# Side chains at the interface of a minibinder and TusB

Our target was TusB, a small bacterial protein from a sulfur relay that serves tRNA modification. Its sequence: MLHIVNKSPYERNSLESCLRLAAKGSKVLLIEDAVTAAVRDGAFAAKLGAALQQVEVYALVPDLAARGLKDRVLPGVRLVDYGGFVDLVAESNPVQSWL

The site combined a helical stretch of TusB from Tyr82 to Glu91, strand residues including Ile4 and Val95, and a loop carrying Ile31 and Glu32. Much of it was hydrophobic, with several acidic side chains.

We began with this 94-residue minibinder: SKKEFIKEVDEAFTELIKIVEESTGDVKKLAEIIKDILIIELKIIFVSRGQTPAFQNLKILSEAFFSMKGLTKPTIKIFLEILRSKLKKFIRNN

Every structure and binding effect here was computed rather than measured, and may be mistaken. Each mutant was compared with the parent sequence, meaning the best design up to that point.

## Methionine in place of Ile82, glycine in place of Lys86

We started in the binder's fourth helix. Ile82 rested against target Tyr82, while Lys86 lay along target Gly83, Val86 and Asp87, forming a salt bridge with the aspartate. With methionine and glycine installed, the binder was predicted to be far inferior. No reliable pose emerged. Glycine may have cost both the bridge and helix stability, though methionine's share was unknown.

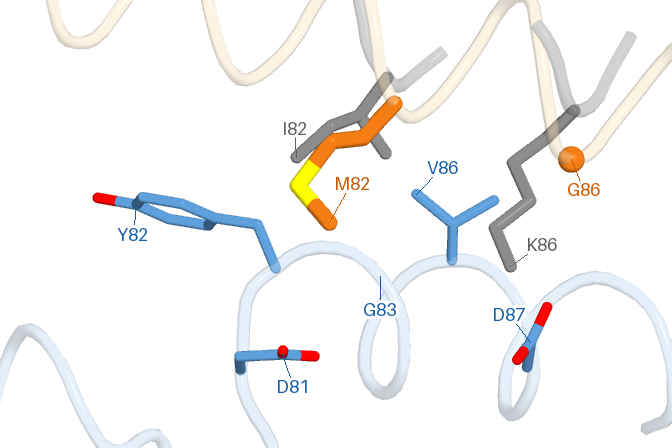
Methionine in place of Ile82 and glycine in place of Lys86, old side chains gray and new orange, with target residues including Tyr82 and Asp87 in blue. Here and below, any dashes link polar atoms that lie close in one sampled model; some don't hold up in repeat predictions, and the text doesn't count them.

## Leucine in place of Ala64

Ala64, in the binder's third helix, only grazed target Ile31, Phe85 and Leu99. The mutant bearing leucine badly underperformed the parent sequence in the prediction. It could not be placed confidently, suggesting that alanine's light contacts did not mean there was room to spare.

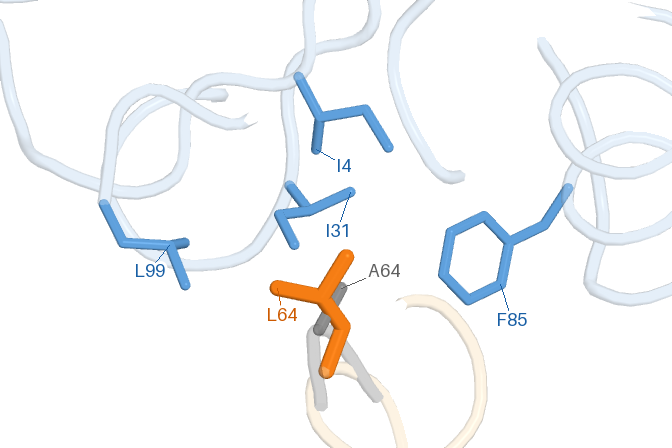
Leucine in place of Ala64, with target Ile4, Ile31, Phe85 and Leu99.

## Isoleucine in place of Lys86

Here the binder's Lys86, partner to target Asp87, changed alone. In silico, the isoleucine mutant's affinity declined steeply relative to the parent sequence. Its pose was uncertain, but hydrophobic bulk apparently could not replace lysine's reach and positive charge.

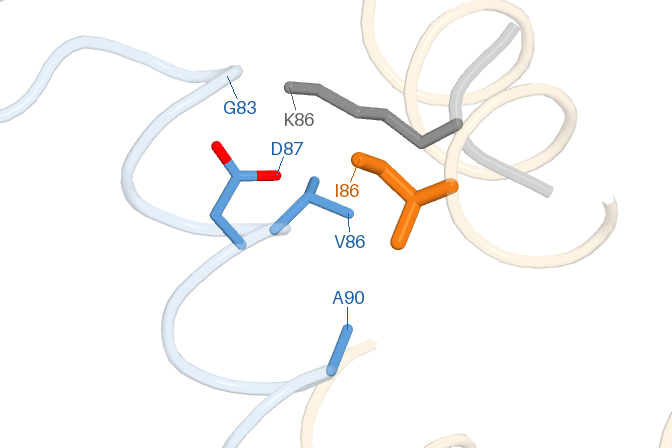
Isoleucine in place of Lys86, with target Gly83, Val86, Asp87 and Ala90.

## Tyrosine in place of Asn57

From the binder's third helix, Asn57 hydrogen-bonded to the backbone of target Val89 and Ser92. The computed effect of tyrosine was strongly unfavorable for binding. No dependable arrangement was found. A compact amide suits close bonding to a backbone, and a long aromatic side chain probably could not reproduce that geometry.

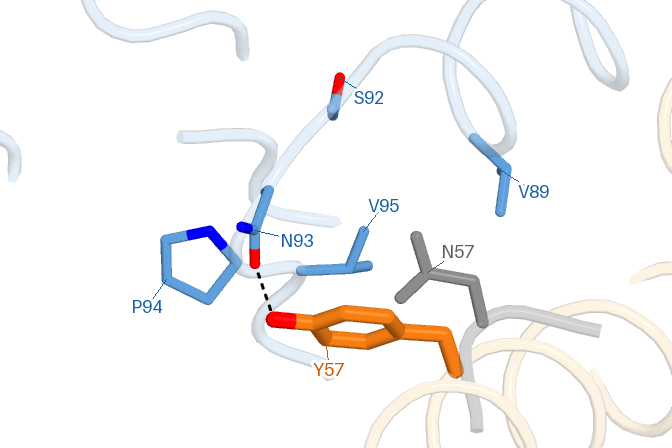
Tyrosine in place of Asn57, with target Val89, Ser92 and Val95.

## Valine in place of Leu61

The binder's Leu61, also in the third helix, nestled against target Phe85, Val86 and Val89. With valine there, the binder was expected to be inferior to the parent sequence. Its placement was unresolved. Valine is hydrophobic too, but shorter and less comfortable in a helix, so it may have left this patch underfilled.

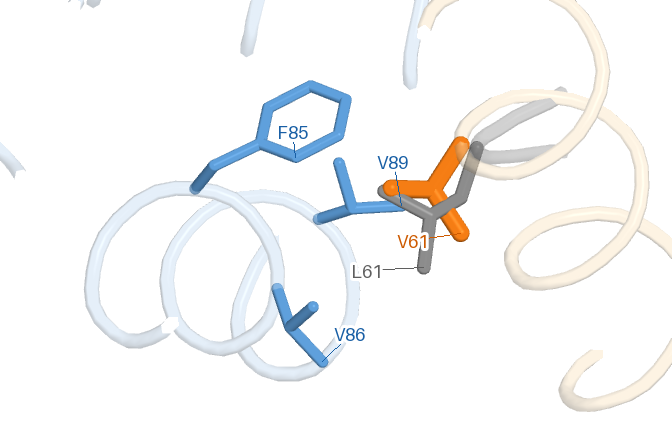
Valine in place of Leu61, with target Phe85, Val86 and Val89.

## Glutamate in place of Leu61, leucine in place of Phe79

This mutant changed that same binder leucine along with Phe79, which brushed target Val86 from the fourth helix. In the modelling, the binder bearing both edits fell far short of the parent sequence. It had no trustworthy pose. Burying a charge against hydrophobic residues was a plausible cause, although the edits were not separated.

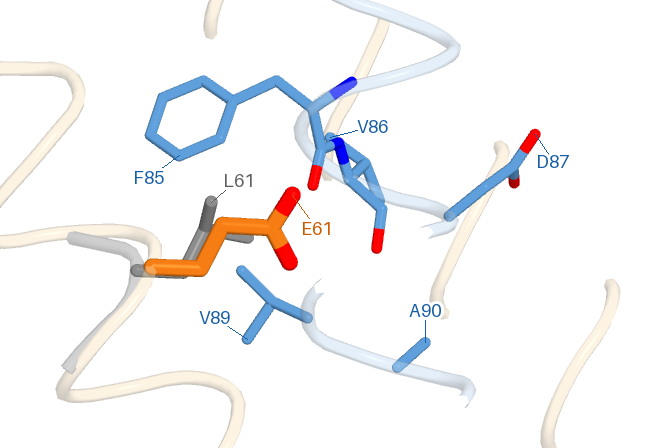
Glutamate in place of Leu61, laid onto the parent sequence's pose, with target Phe85, Val86 and Val89.

## Lysine in place of Phe90

Phe90, near the end of the binder's fourth helix, had no lasting contact with TusB. In silico, the lysine mutant's affinity improved greatly, and it became the parent sequence. Lys90 lightly touched target Ala90 and Glu91, and binder Ala64 now settled against target Phe85. A positive charge near Glu91 probably suited this edge better than an unpartnered aromatic ring, although no salt bridge appeared.

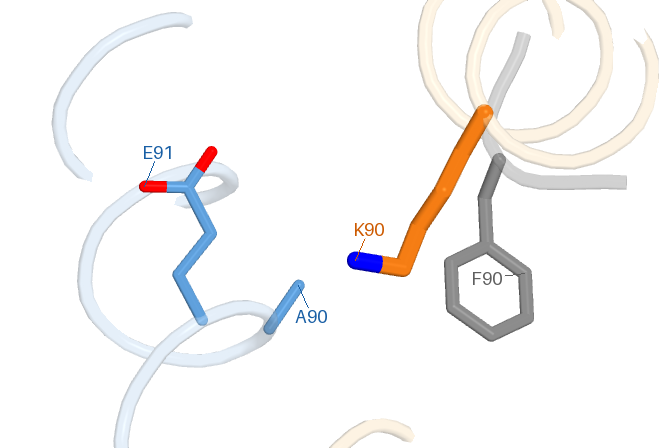
Lysine in place of Phe90, with target Ala90 and Glu91.

## Glutamate in place of Phe65

In the binder's third helix, Phe65 met two target rings, Tyr82 and Phe85. Glutamate's predicted effect was highly unfavorable for binding. The complex could not be modelled with confidence. Presumably a carboxylate, which prefers water, was a poor substitute in this aromatic cluster.

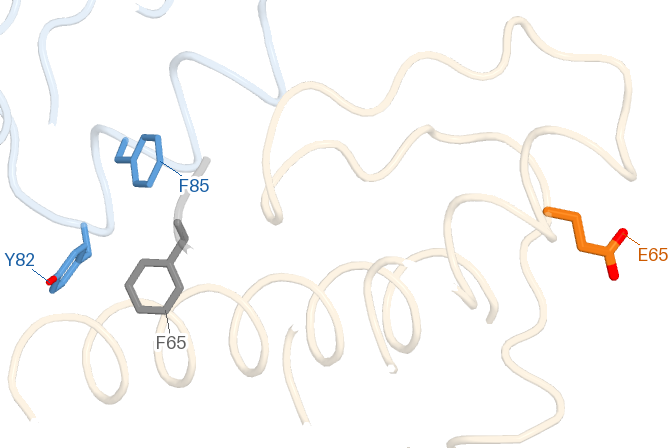
Glutamate in place of Phe65, laid onto the parent sequence's pose, with target Tyr82 and Phe85.

## Arginine in place of Met68

Met68 reached from a binder loop to target Ile31, Glu32, Leu60 and Phe85. With arginine installed, the binder was predicted to be inferior. Arginine still touched target Glu32, and added a salt bridge to Asp63 and a hydrogen bond to Tyr82. But it lost the three hydrophobic partners, and binder Ala64 eased off target Phe85. The polar gains seemingly did not repay the lost packing.

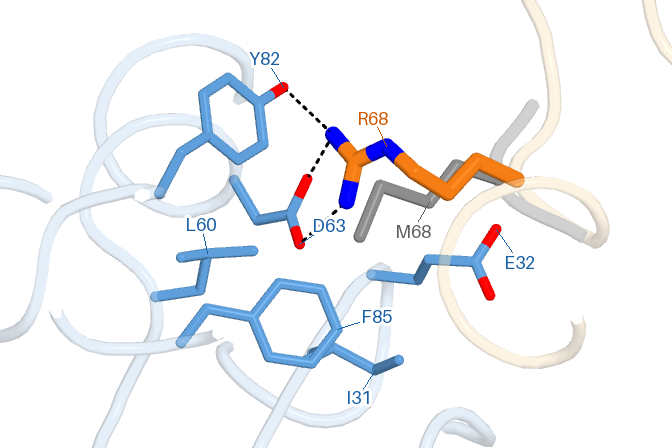
Arginine in place of Met68, with target Ile31, Glu32, Asp63 and Tyr82.

## Phenylalanine in place of Leu83

Leu83, in the binder's fourth helix, leaned on target Val86. The binder bearing phenylalanine outperformed the parent sequence in the prediction, and the edit was kept. The ring held the same partner. Elsewhere, binder Phe79 gained packing against target Tyr82 and Val86, and binder Asn57 against target Val95, while binder Ala64 and Phe65 lost theirs against target Phe85. The larger residue may have seated the helices better overall.

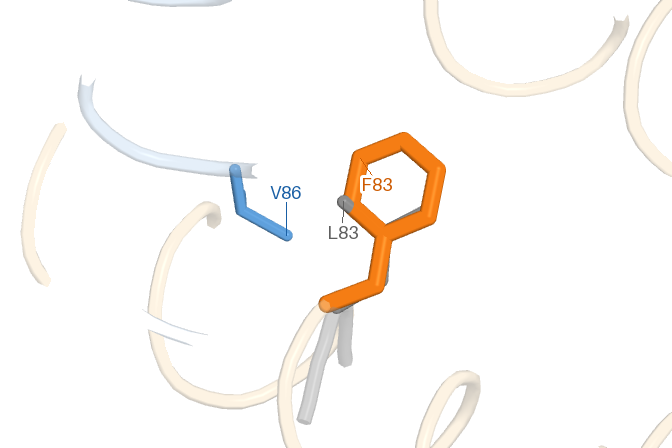
Phenylalanine in place of Leu83, with target Val86.

## Tyrosine in place of Ile60

Ile60, in the binder's third helix, sat against Val95 on a target strand. The tyrosine mutant's computed affinity dropped far below that of the parent sequence. With no convincing pose, we could only suspect that the ring was too large for the space.

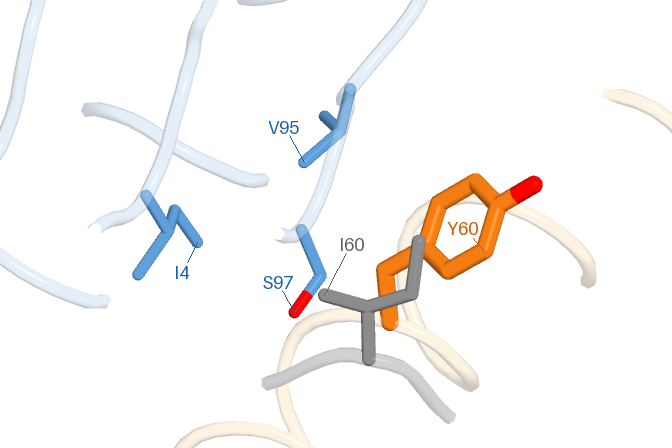
Tyrosine in place of Ile60, with target Ile4, Val95 and Ser97.

## Isoleucine in place of Phe65

By now the binder's Phe65 rested on target Tyr82 alone. The modelled effect of isoleucine was strongly unfavorable for binding, and its pose was in doubt. Taken with the glutamate mutant, this suggested a need for the flat ring's shape and reach as well as its hydrophobicity.

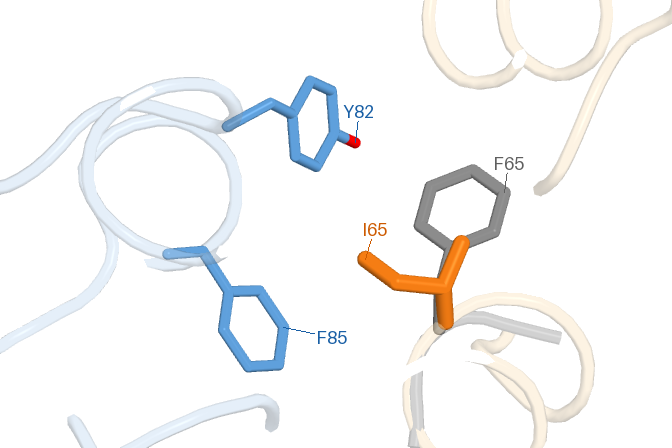
Isoleucine in place of Phe65, with target Tyr82 and Phe85.

## Valine in place of Ile60, glutamate in place of Phe79

Binder Ile60 touched target Val95, and binder Phe79 lay against target Tyr82, Phe85 and Val86. With valine and glutamate installed, the binder was expected to be much inferior. No clear binding mode emerged. A charge on the hydrophobic patch seemed the likelier problem, but valine's shorter reach could have contributed.

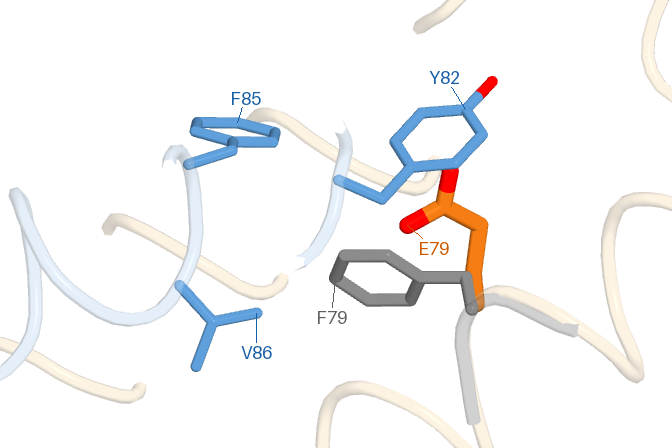
Glutamate in place of Phe79, laid onto the parent sequence's pose, with target Tyr82, Phe85 and Val86.

## Glycine in place of Phe83

The binder's Phe83 covered target Val86. The mutant bearing glycine was predicted to underperform the parent sequence by a wide margin. Glycine made no persistent contact, and binder Asn57 lost its packing against target Val89. Removing the ring probably left a gap and may have loosened the fourth helix.

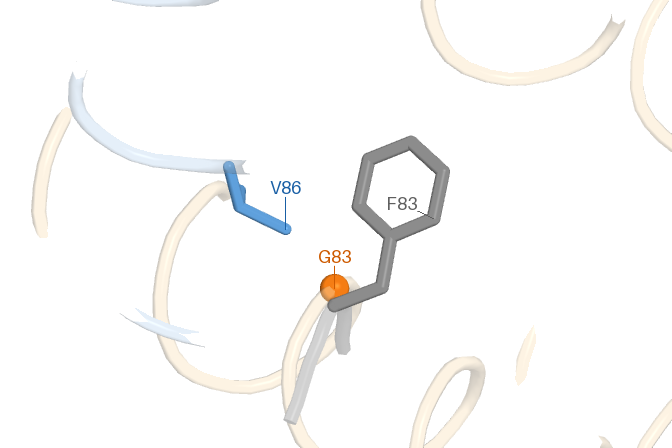
Glycine in place of Phe83, with target Val86.

## Leucine in place of Ile60

This edit exchanged binder Ile60, the partner of target Val95, for its isomer. In silico, affinity declined relative to the parent sequence. Leucine still reached Val95, but binder Asn57 no longer did. Even the position of a side-chain branch appeared to matter here.

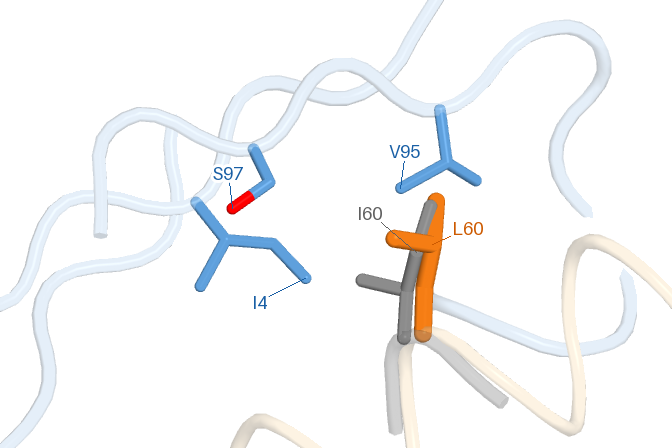
Leucine in place of Ile60, with target Ile4, Val95 and Ser97.

## Glutamine in place of Ala64

The binder's Ala64 again lay just within reach of target Ile31, Phe85 and Leu99. Glutamine's computed effect was very unfavorable for binding. The pose shifted, and glutamine found no stable partner. Binder Asn57 came away from target Val95, and binder Phe79 from target Phe85. As with leucine, the likely trouble was size.

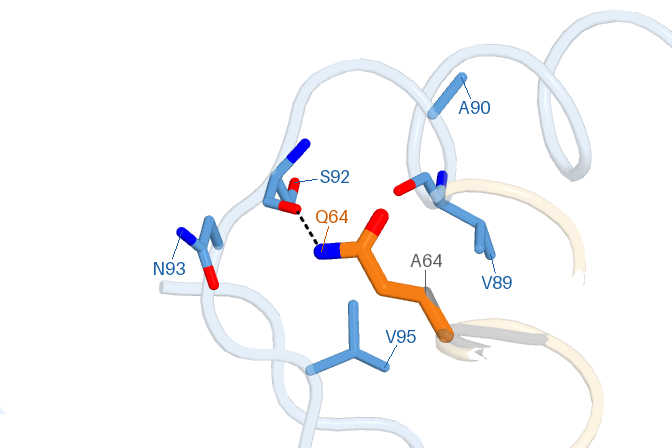
Glutamine in place of Ala64, with the old binder laid onto the new pose, near target Val89, Ser92 and Val95.

## Leucine in place of Ala54, glutamate in place of Ile78

Neither Ala54 in the binder's third helix nor Ile78 in its fourth consistently touched TusB. The binder bearing both edits outperformed the parent sequence in the modelling, and both were carried forward. Leu54 reached target Ala90 and Glu78 lay against target Tyr82, while binder Met68 lost contact with target Phe85. A broader interface may explain the gain, but neither edit could be credited alone.

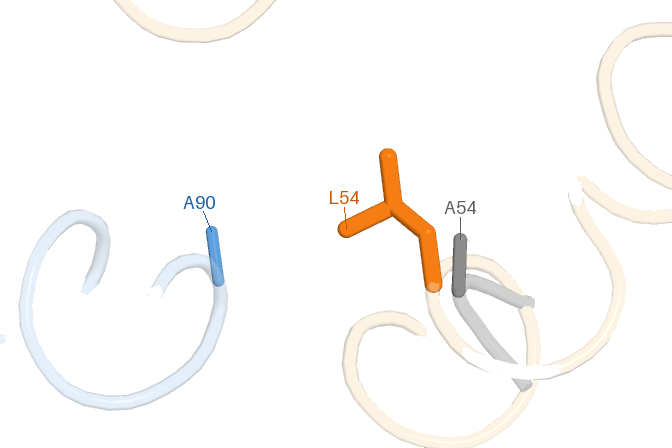
Leucine in place of Ala54, with target Ala90.

## Glycine in place of Ser67, glutamine in place of Met68

Ser67, closing the binder's third helix, skimmed target Asn6, and neighboring Met68 contacted target Ile31 and Glu32. This mutant's predicted affinity fell below that of the parent sequence. Glycine held no contact, and glutamine kept only Glu32. Lost hydrophobic packing would echo the arginine mutant, though glycine's flexibility might also have mattered.

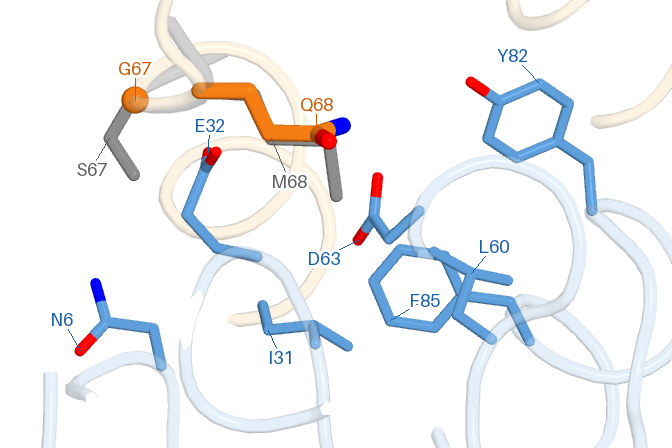
Glycine in place of Ser67 and glutamine in place of Met68, with target Asn6, Ile31 and Glu32.

## What TusB asked of a binder

The best design carried leucine in place of Ala54, glutamate in place of Ile78, phenylalanine in place of Leu83 and lysine in place of Phe90. It was predicted to bind far better than the start, with a confidently modelled interface.

Its sequence: SKKEFIKEVDEAFTELIKIVEESTGDVKKLAEIIKDILIIELKIIFVSRGQTPLFQNLKILSEAFFSMKGLTKPTIKEFLEIFRSKLKKKIRNN

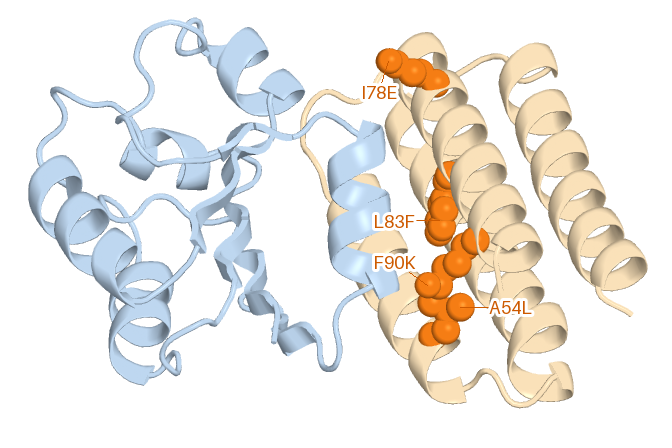
The final complex, with TusB pale blue, the binder pale orange and side chains that differ from the start as orange spheres.

The predictions favored a hydrophobic center over target Tyr82, Phe85, Val86 and Val89, supplied by binder Leu61, Ile82 and the rings of Phe65, Phe79 and Phe83. Nearby, they preferred close fits from the binder: isoleucine at 60 against target Val95, a small alanine at 64, and methionine at 68 against target Ile31.

Around that center, they favored polar anchors, with binder Asn57 bonded to the target backbone and binder Lys86 paired with target Asp87. Binder Lys69 also bridged to target Asp33 in the final model, though it was never varied. At the binder's edges, they favored lysine at 90, and Leu54 together with Glu78.

They argued against charges in the hydrophobic center, glycine at helical contact positions, added bulk at binder positions 57, 60 and 64, and assuming that one hydrophobic side chain could stand in for another.